Side-chain swaps in a minibinder against a Cajanus cajan ribonuclease H protein

The target was a ribonuclease H protein of the At1g65750 family from Cajanus cajan.

Target sequence: MGMGGAIRDCAGMWRGGFSRGASQGDALRAELLALEEGLSLCWEGGFQKVSCECDCLGAVTLLQDRSPNRDYLHKHYDVIRRVKKMLARDWVVYVSHIPREINSVAHTLASWGVRNLGSTVFWRSPPDFILLPLGRDCMS

Starting binder sequence: QRKKLKLSPKERKAFAEFEKIVEEKDRLRREGKDPAKVARLAAELARRFPEFRDWQTLEDVTSARARQ

Structure prediction before any mutation:
């Protein structure tokens, strides 16, 4: 199981990215962890408004539900709680679903993580293997 | 501590224009429509509003499974 994400400014320029892999994992949990990591990078970068795009509809639906009363019953409550706490900080974050076809940078980073199990890797500059997907996602 | 955005009336007007362009660009990108216009709007943002580039961003995330 792998996860990954990328942060680009409003003009499409790379601001950072990450990847991590584990030998086992739940896909929804991995998606939530990727969301947590990406939001953390956006917060540290000083962004006031974040359009957070995710190709996992289950994660998007879960996070768009602003009712916290039922979260503690969820098997991934520990991650859900952390992500929703980040969403409640002093910024504006929109979480929306996107088709996998326009999410190729994040998918490539997550797939790299599957092949490179271990600790999270961070890229300040886009690695060479991301350059084609990066162009594709910005231009469609 | 995060720096809060404090804008004069003139800056608020400029920021509203910036946000409108960002929203249109992101909507067109998400809908997969008119990639040439998406590129033009991105270039317009970089040219006209460099002071606001650090205020708004796009984050994309996903997970993947090992392929057999």
């Amino acid at each position: 199981m792998g996860m990954g994400g990328a942060i680009r400014d409003c003009a499409g320029m790379w601001r950072g990215g990450f990847s991590r892999g584990a030998s086992q994992g739940d896909a929804l949990r991995a998606e939530l962890l990727a969301l947590e990591e990406g939001l953390s990078l956006c917060w540290e970068g000083g962004f006031q408004k974040v359009s957070c795009e995710c190709d996992c509809l289950g994660a998007v639906t879960l996070l768009q539900d602003r009712s916290p009363n039922r979260d503690y019953l969820h098997k991934h409550y520990d991650v859900i709680r952390r992500v929703k706490k980040m969403l409640a900080r002093d910024w504006v974050v929109y979480v929306s679903h996107i088709p996998r076809e326009i999410n190729s940078v994040a998918h490539t980073l997550a797939s790299w993580g599957v092949r490179n199990l271990g600790s999270t890797v961070f890229w300040r500059s886009p690695p060479d293997f991301i350059l084609l997907p990066l162009g594709r996602d910005c231009m469609s | 501590q995060r720096k809060k955005l404090k804008l004069s009336p003139k800056e608020r007007k400029a920021f509203a224009e910036f946000e409108k362009i960002v929203e249109e660009k992101d909507r067109l990108r998400r809908e997969g429509k008119d990639p040439a216009k998406v590129a033009r709007l991105a270039a317009e943002l970089a040219r006209r509003f460099p002071e606001f580039r650090d205020w708004q961003t796009l984050e994309d995330v996903t997970s993947a499974r090992a392929r057999q």

All structures and effects on binding were computed, and none was measured.

(1) The first mutant carried glutamate in place of Asp54 and aspartate in place of Glu59. Binder Asp54, in a loop, had formed a salt bridge with target Arg15, while Glu59, on the binder's strand, had only grazed target Ile7, Val50, Ser51 and Glu53. With these swaps made, binding was predicted to be poorer, and the starting design remained the incumbent. The mutant could not be placed reliably on the target, so no contacts were available to explain the loss.

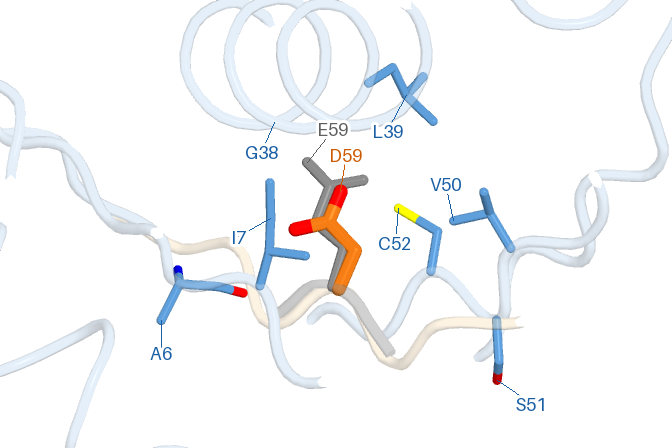
Aspartate in place of Glu59 near target Ile7, Val50 and Cys52, with the old side chain gray, the new one orange and target residues blue. Only one of the repeated predictions is pictured each time, with dashes for its possible hydrogen bonds; the text follows the consensus of the predictions, so the two can differ.

(2) Isoleucine was put in place of Lys4, a loop residue that had formed a salt bridge with target Asp90. In this mutant, predicted binding was weaker than in the incumbent, and the swap was dropped. No dependable bound arrangement emerged. A hydrophobic side chain may have been a poor fit for this polar site.

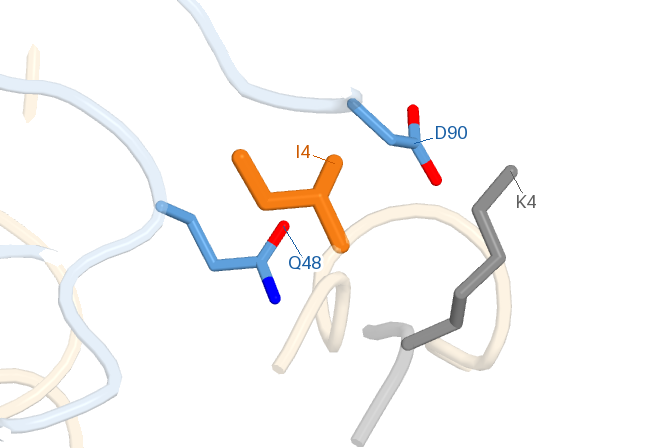
Isoleucine in place of Lys4, overlaid on the earlier design's pose, with target Gln48 and Asp90.

(3) The strand received valine in place of both Thr57 and Glu59. Thr57 had hydrogen-bonded to the backbone of target Arg8 and Lys49 and rested against Phe47, whereas Glu59 had made only glancing contacts. The computed effect was a probable improvement, and the mutant became the incumbent. Val57 lay against target Ile7, Arg8, Phe47 and Val50, and Val59 against target Ile7, Gly38, Cys42 and Cys52. Backbone pairing extended to target Ser51 and Glu53. Valine favors strands and probably suited this largely nonpolar surface, although neither swap was tested alone.

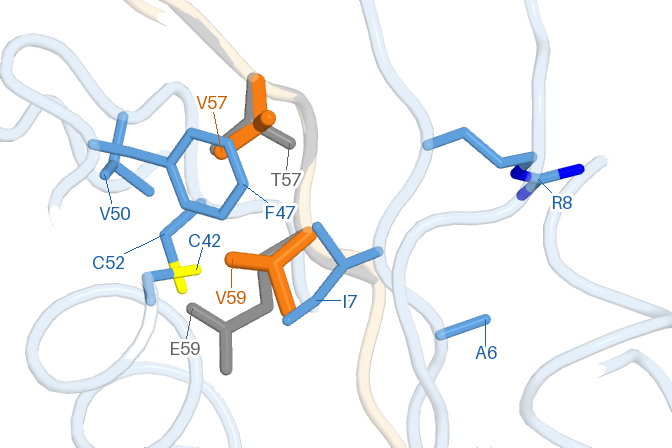
Valine in place of Thr57 and Glu59, with target Ile7, Cys42, Phe47, Val50 and Cys52.

(4) Tyrosine in place of Gln56 was combined with glutamate in place of Ala64, at opposite ends of the strand. Gln56 had touched target Lys49, and Ala64 had touched target Ala110 and paired with the backbone of Gly2. This mutant was predicted to bind about as well as the incumbent and was not kept. Tyr56 added contacts with target Cys10 and Ser51, while Glu64 gained a salt bridge to target Arg100 and a hydrogen bond to His107. The added contacts brought no evident benefit.

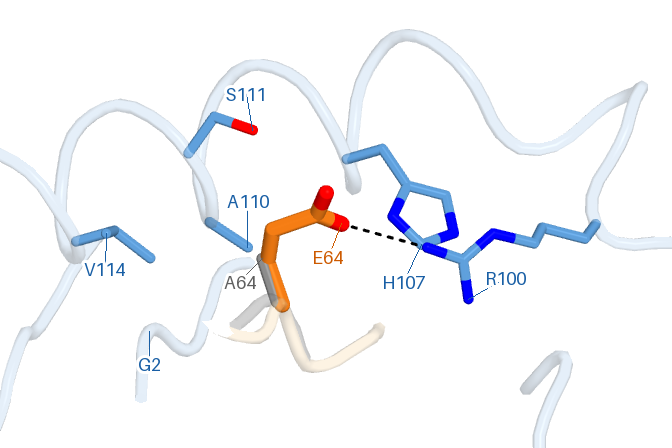
Glutamate in place of Ala64, with target Arg100, His107, Ala110 and Val114.

(5) Tyrosine was introduced in place of both Arg53 and Thr62. Loop residue Arg53 had formed a salt bridge with target Asp9, close to the like charge of target Arg15. Strand residue Thr62 had hydrogen-bonded to target Asp55 and touched Ala106 and His107. What the pair produced was far weaker predicted binding, and it was discarded. Tyr53 lay against target Asp9, Cys10 and Ala11 without the salt bridge, and Tyr62 hydrogen-bonded to target His107 instead of Asp55. Binder Val61 also lost contact with target Phe18, suggesting that the neighboring ring disturbed the seating of the strand.

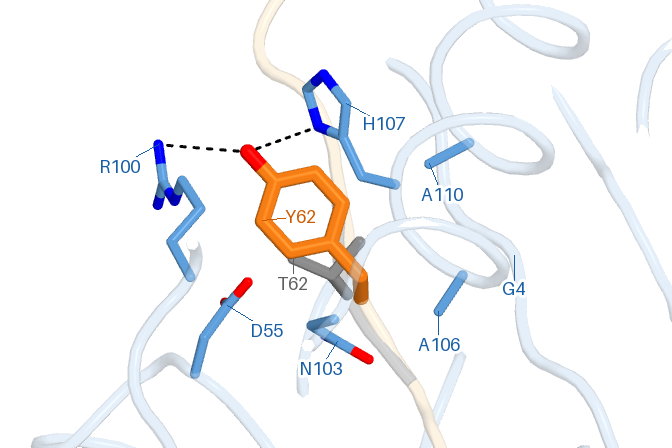
Tyrosine in place of Thr62, with target Asp55, Arg100, Ala106 and His107.

(6) This mutant had alanine in place of Val57 and serine in place of Asp60. Val57 had touched target Ile7, Arg8, Phe47 and Val50, and Asp60 had formed a salt bridge with target Arg8 near the like-charged Glu53. With both swaps made, binding was expected to be comparable, and the incumbent stood. Ala57 kept its backbone pairing and the contact with target Phe47, while Ser60 hydrogen-bonded to target Arg8. The tolerance of alanine hinted that Val59 was the more important of the two valines introduced earlier, though serine could have offset a loss.

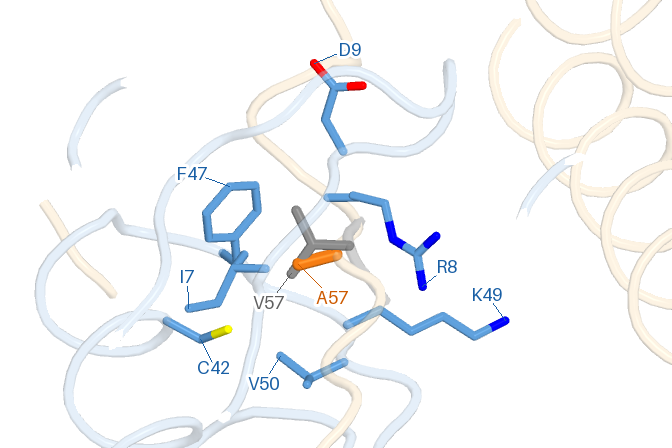
Alanine in place of Val57, with target Ile7, Arg8, Phe47 and Val50.

(7) The first helix received tyrosine in place of Glu19 and histidine in place of Arg29. The old residues had formed salt bridges with target Lys49 and Glu53, respectively. In this mutant, modelled binding was far weaker than in the incumbent, and both swaps were dropped. The complex could not be modelled with confidence. Removing both charge pairs may have loosened the helix from the target, but their shares could not be separated.

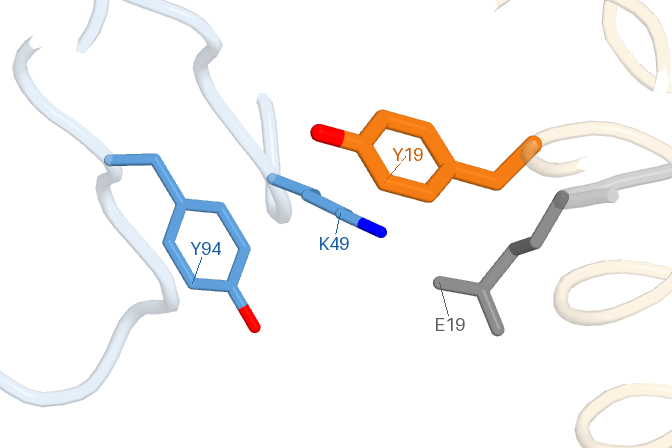
Tyrosine in place of Glu19, overlaid on the earlier design's pose, with target Lys49 and Tyr94.

(8) Tyrosine in place of Trp55 was paired with glutamate in place of Gln56, where the loop entered the strand. Trp55 had rested on target Gln48 and made backbone hydrogen bonds with it and Lys49, which Gln56 had also touched. The prediction was a probable improvement, and both swaps were carried forward. Tyr55 kept the backbone bonds and lay against both target residues, while Glu56 formed a salt bridge with target Lys49. An aromatic ring and a carboxylate plausibly complemented that lysine's aliphatic stem and charged tip.

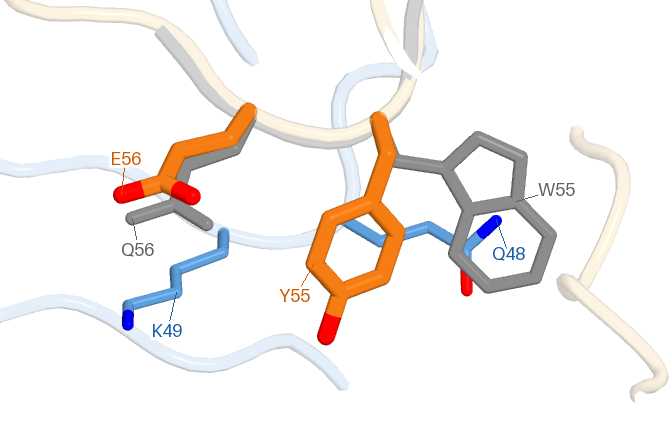
Tyrosine in place of Trp55 and glutamate in place of Gln56, with target Gln48 and Lys49.

(9) Two loops were altered, with arginine in place of Lys4 and glutamine in place of Arg53. The old residues had formed salt bridges with target Asp90 and Asp9, respectively. In short, predicted binding was about the same, and the incumbent was retained. Arg4 preserved its bridge, whereas Gln53 kept only a backbone hydrogen bond to target Arg15. Relief of repulsion from that arginine may have balanced the lost bridge.

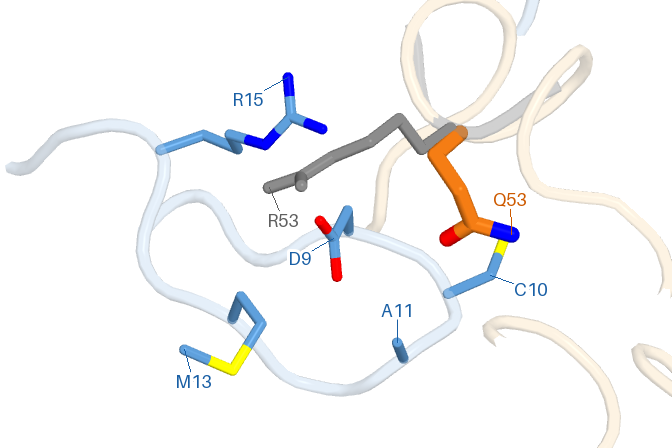
Glutamine in place of Arg53, with target Asp9, Cys10 and Arg15.

(10) The first helix took arginine in place of Lys25 and asparagine in place of Asp26. Lys25 had touched target Cys10 and hydrogen-bonded to its backbone, while Asp26 had lacked a consistent partner. What these swaps produced was tighter predicted binding, and the mutant became the incumbent. Arg25 only brushed target Asp9 and Cys10, but Asn26 hydrogen-bonded to target Ser51. Binder Arg29 settled against target Glu53 and Ile102, although binder Arg30 lost its bridge to that glutamate. The new hydrogen bond, or the removal of a negative charge, may have helped.

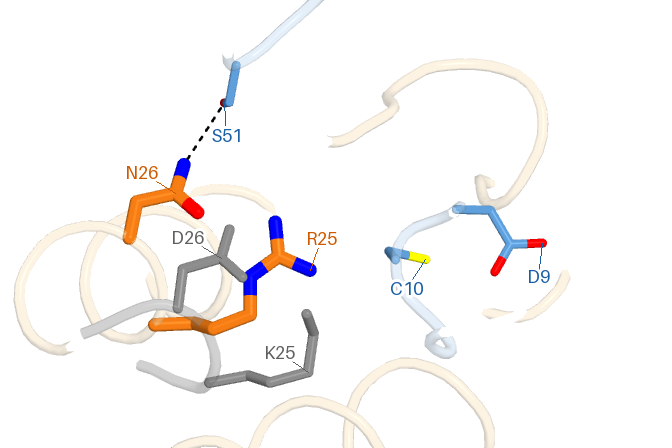
Arginine in place of Lys25 and asparagine in place of Asp26, with target Asp9, Cys10 and Ser51.

(11) The strand was given histidine in place of Asp60 and leucine in place of Ala64. Asp60 had bridged to target Arg8 beside Glu53, and Ala64 had touched target Ala110. With these swaps made, binding was predicted to be poorer, and neither was kept. His60 hydrogen-bonded to target Arg8 and Glu53, and Leu64 reached target His107, Ser111 and Val114, but binder Asn26 lost its bond to target Ser51. Because serine had been tolerated at position 60 and glutamate at 64, histidine's bulk or leucine's hydrophobicity seemed a likelier cause than the lost salt bridge alone.

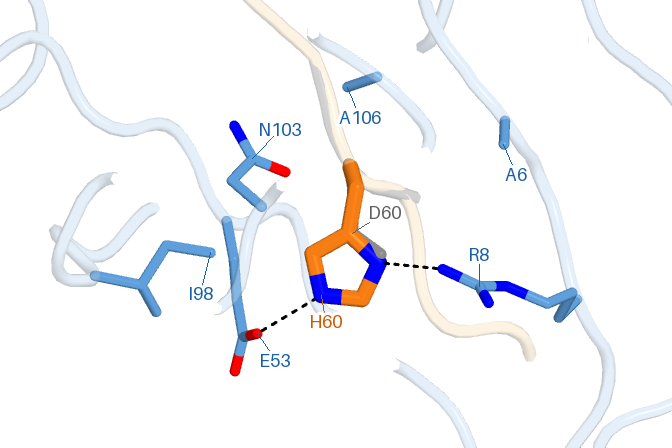
Histidine in place of Asp60, with target Ala6, Arg8 and Glu53.

(12) The only swap was glycine in place of Ala46, which had rested against target Ala11 from the second helix. The computed result was a probable improvement, and the swap was carried forward. Gly46 scarcely reached target Ala11, while binder Ala42 regained a contact with it that had been lost in mutant 10. Glycine usually destabilizes helices, but removing the methyl group may have let this helix sit more favorably on the target's loop.

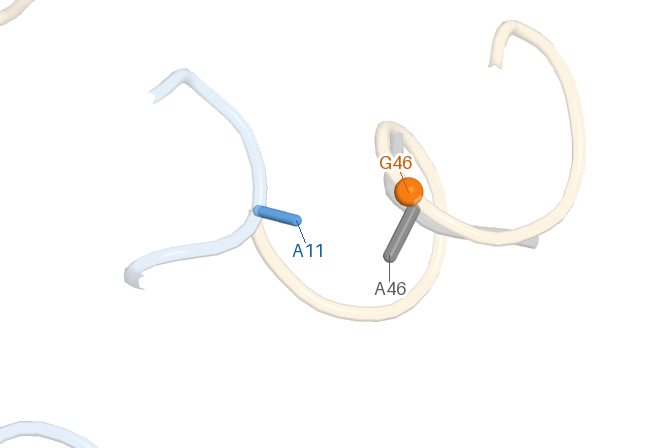
Glycine in place of Ala46, with target Ala11.

(13) Glutamate in place of Lys4 was combined with glutamine in place of Glu31, in the binder's first helix. By this stage Lys4 only skimmed target Gln48 and Asp90, as binder Glu31 did target Pro99. In this mutant, predicted binding was about as strong as in the incumbent, which was retained. Both new side chains stayed peripheral. The tolerated charge reversal suggested that the earlier loss with isoleucine reflected hydrophobicity more than a missing positive charge, although the surrounding design had since changed.

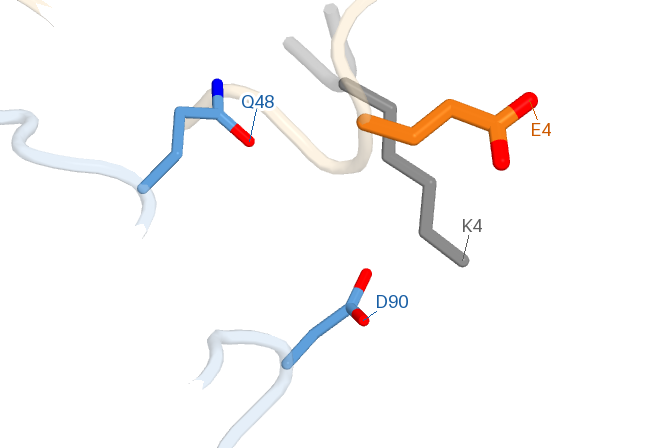
Glutamate in place of Lys4, with target Gln48 and Asp90.

(14) This mutant carried glutamine in place of Arg2 and phenylalanine in place of Gly46. Arg2, in the binder's N-terminal loop, had touched target Trp43 and Gly46 and hydrogen-bonded to the tryptophan's backbone. The binder's own Gly46 had grazed target Ala11. The mutant was predicted to bind worse and was set aside. Gln2 held no lasting contact, and Phe46 lay against target Asp9 and Ala11. Either the released N-terminus or the added bulk on the helix could have been responsible.

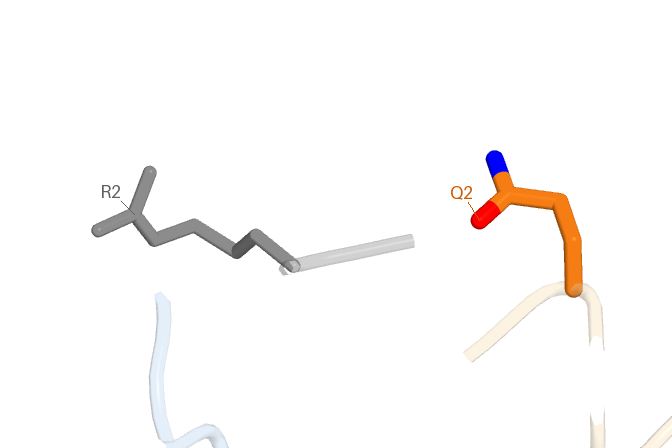
Glutamine in place of Arg2, with the old binder overlaid on the new pose and no target residue near enough to draw.

(15) Threonine in place of Arg2 was paired with phenylalanine in place of Gly32. Arg2 had engaged target Trp43 and Gly46, while Gly32, in the loop between the helices, had lightly touched target Pro99 and Ile102. What the pair produced was far weaker computed binding, and the incumbent stood. Thr2 only brushed target Asp90, and Phe32 met target Ile102. Binder Asn26, Arg29 and Arg30 each lost a contact, so the ring may have displaced the first helix, compounding the loss of the arginine.

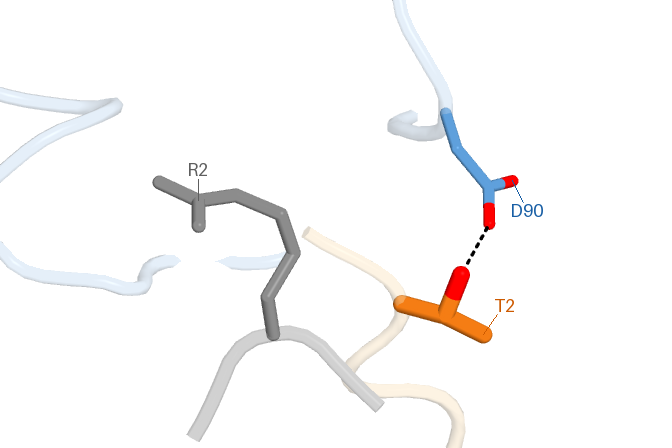
Threonine in place of Arg2 near target Asp90, with the old binder overlaid on the new pose.

(16) Alanine was put in place of Ser63, a strand residue that had touched target Ala30 and hydrogen-bonded to target Glu31 through both side chain and backbone. With this swap made, binding was expected to be comparable, and it was not adopted. Ala63 kept the packing and the backbone bond, suggesting that the hydroxyl contributed little.

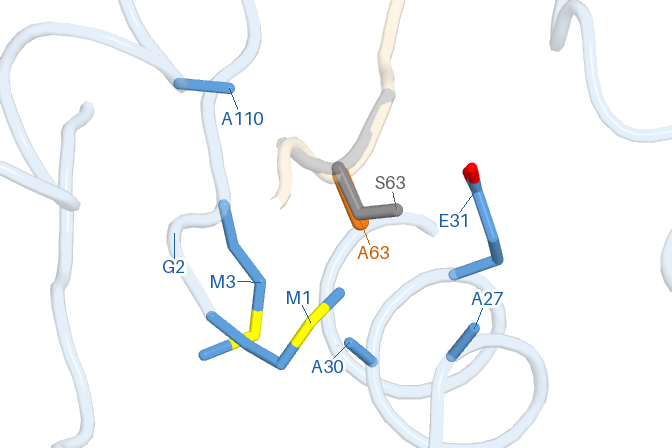
Alanine in place of Ser63, with target Ala27, Ala30 and Glu31.

The best design overall was mutant 12, which carried Arg25, Asn26, Gly46, Tyr55, Glu56, Val57 and Val59. It was predicted to bind far better than the starting design, with a confidently modelled interface.

Final binder sequence: QRKKLKLSPKERKAFAEFEKIVEERNRLRREGKDPAKVARLAAELGRRFPEFRDYEVLVDVTSARARQ

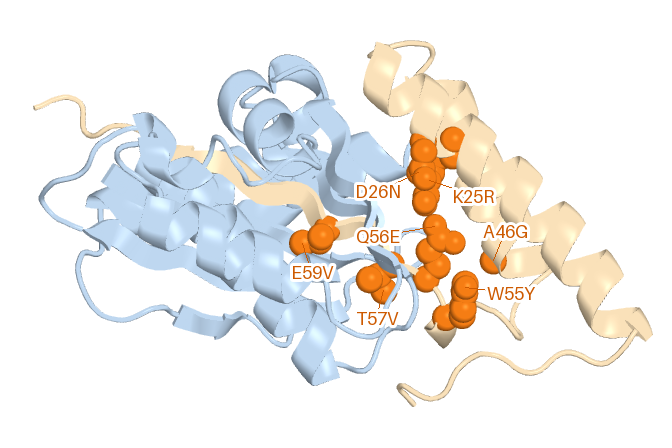
The final complex, with the target pale blue, the binder pale orange and side chains that differ from the start as orange spheres.

The predictions favored a binder whose strand, residues 56 to 64, paired with the target's backbone on both sides. They favored compact nonpolar side chains at binder positions 57 and 59, with alanine tolerated at 57, while the unvaried Val61 met target Phe18 and Leu35. Tyr55 and Glu56 together suited target Lys49, Arg25 and Asn26 together suited the first helix, and glycine was preferred at position 46, the only gain traced to a single swap.

On the less certain evidence of paired swaps, the predictions also favored keeping binder Arg2 and the salt-bridging Glu19, Arg29 and Asp54, and avoiding rings at positions 32, 46, 60 and 62. Tyrosine at 53, aspartate at 59 and leucine at 64 likewise appeared only in mutants with poorer predicted binding. Position 63 accepted serine or alanine, and position 4 accepted either charge but not isoleucine.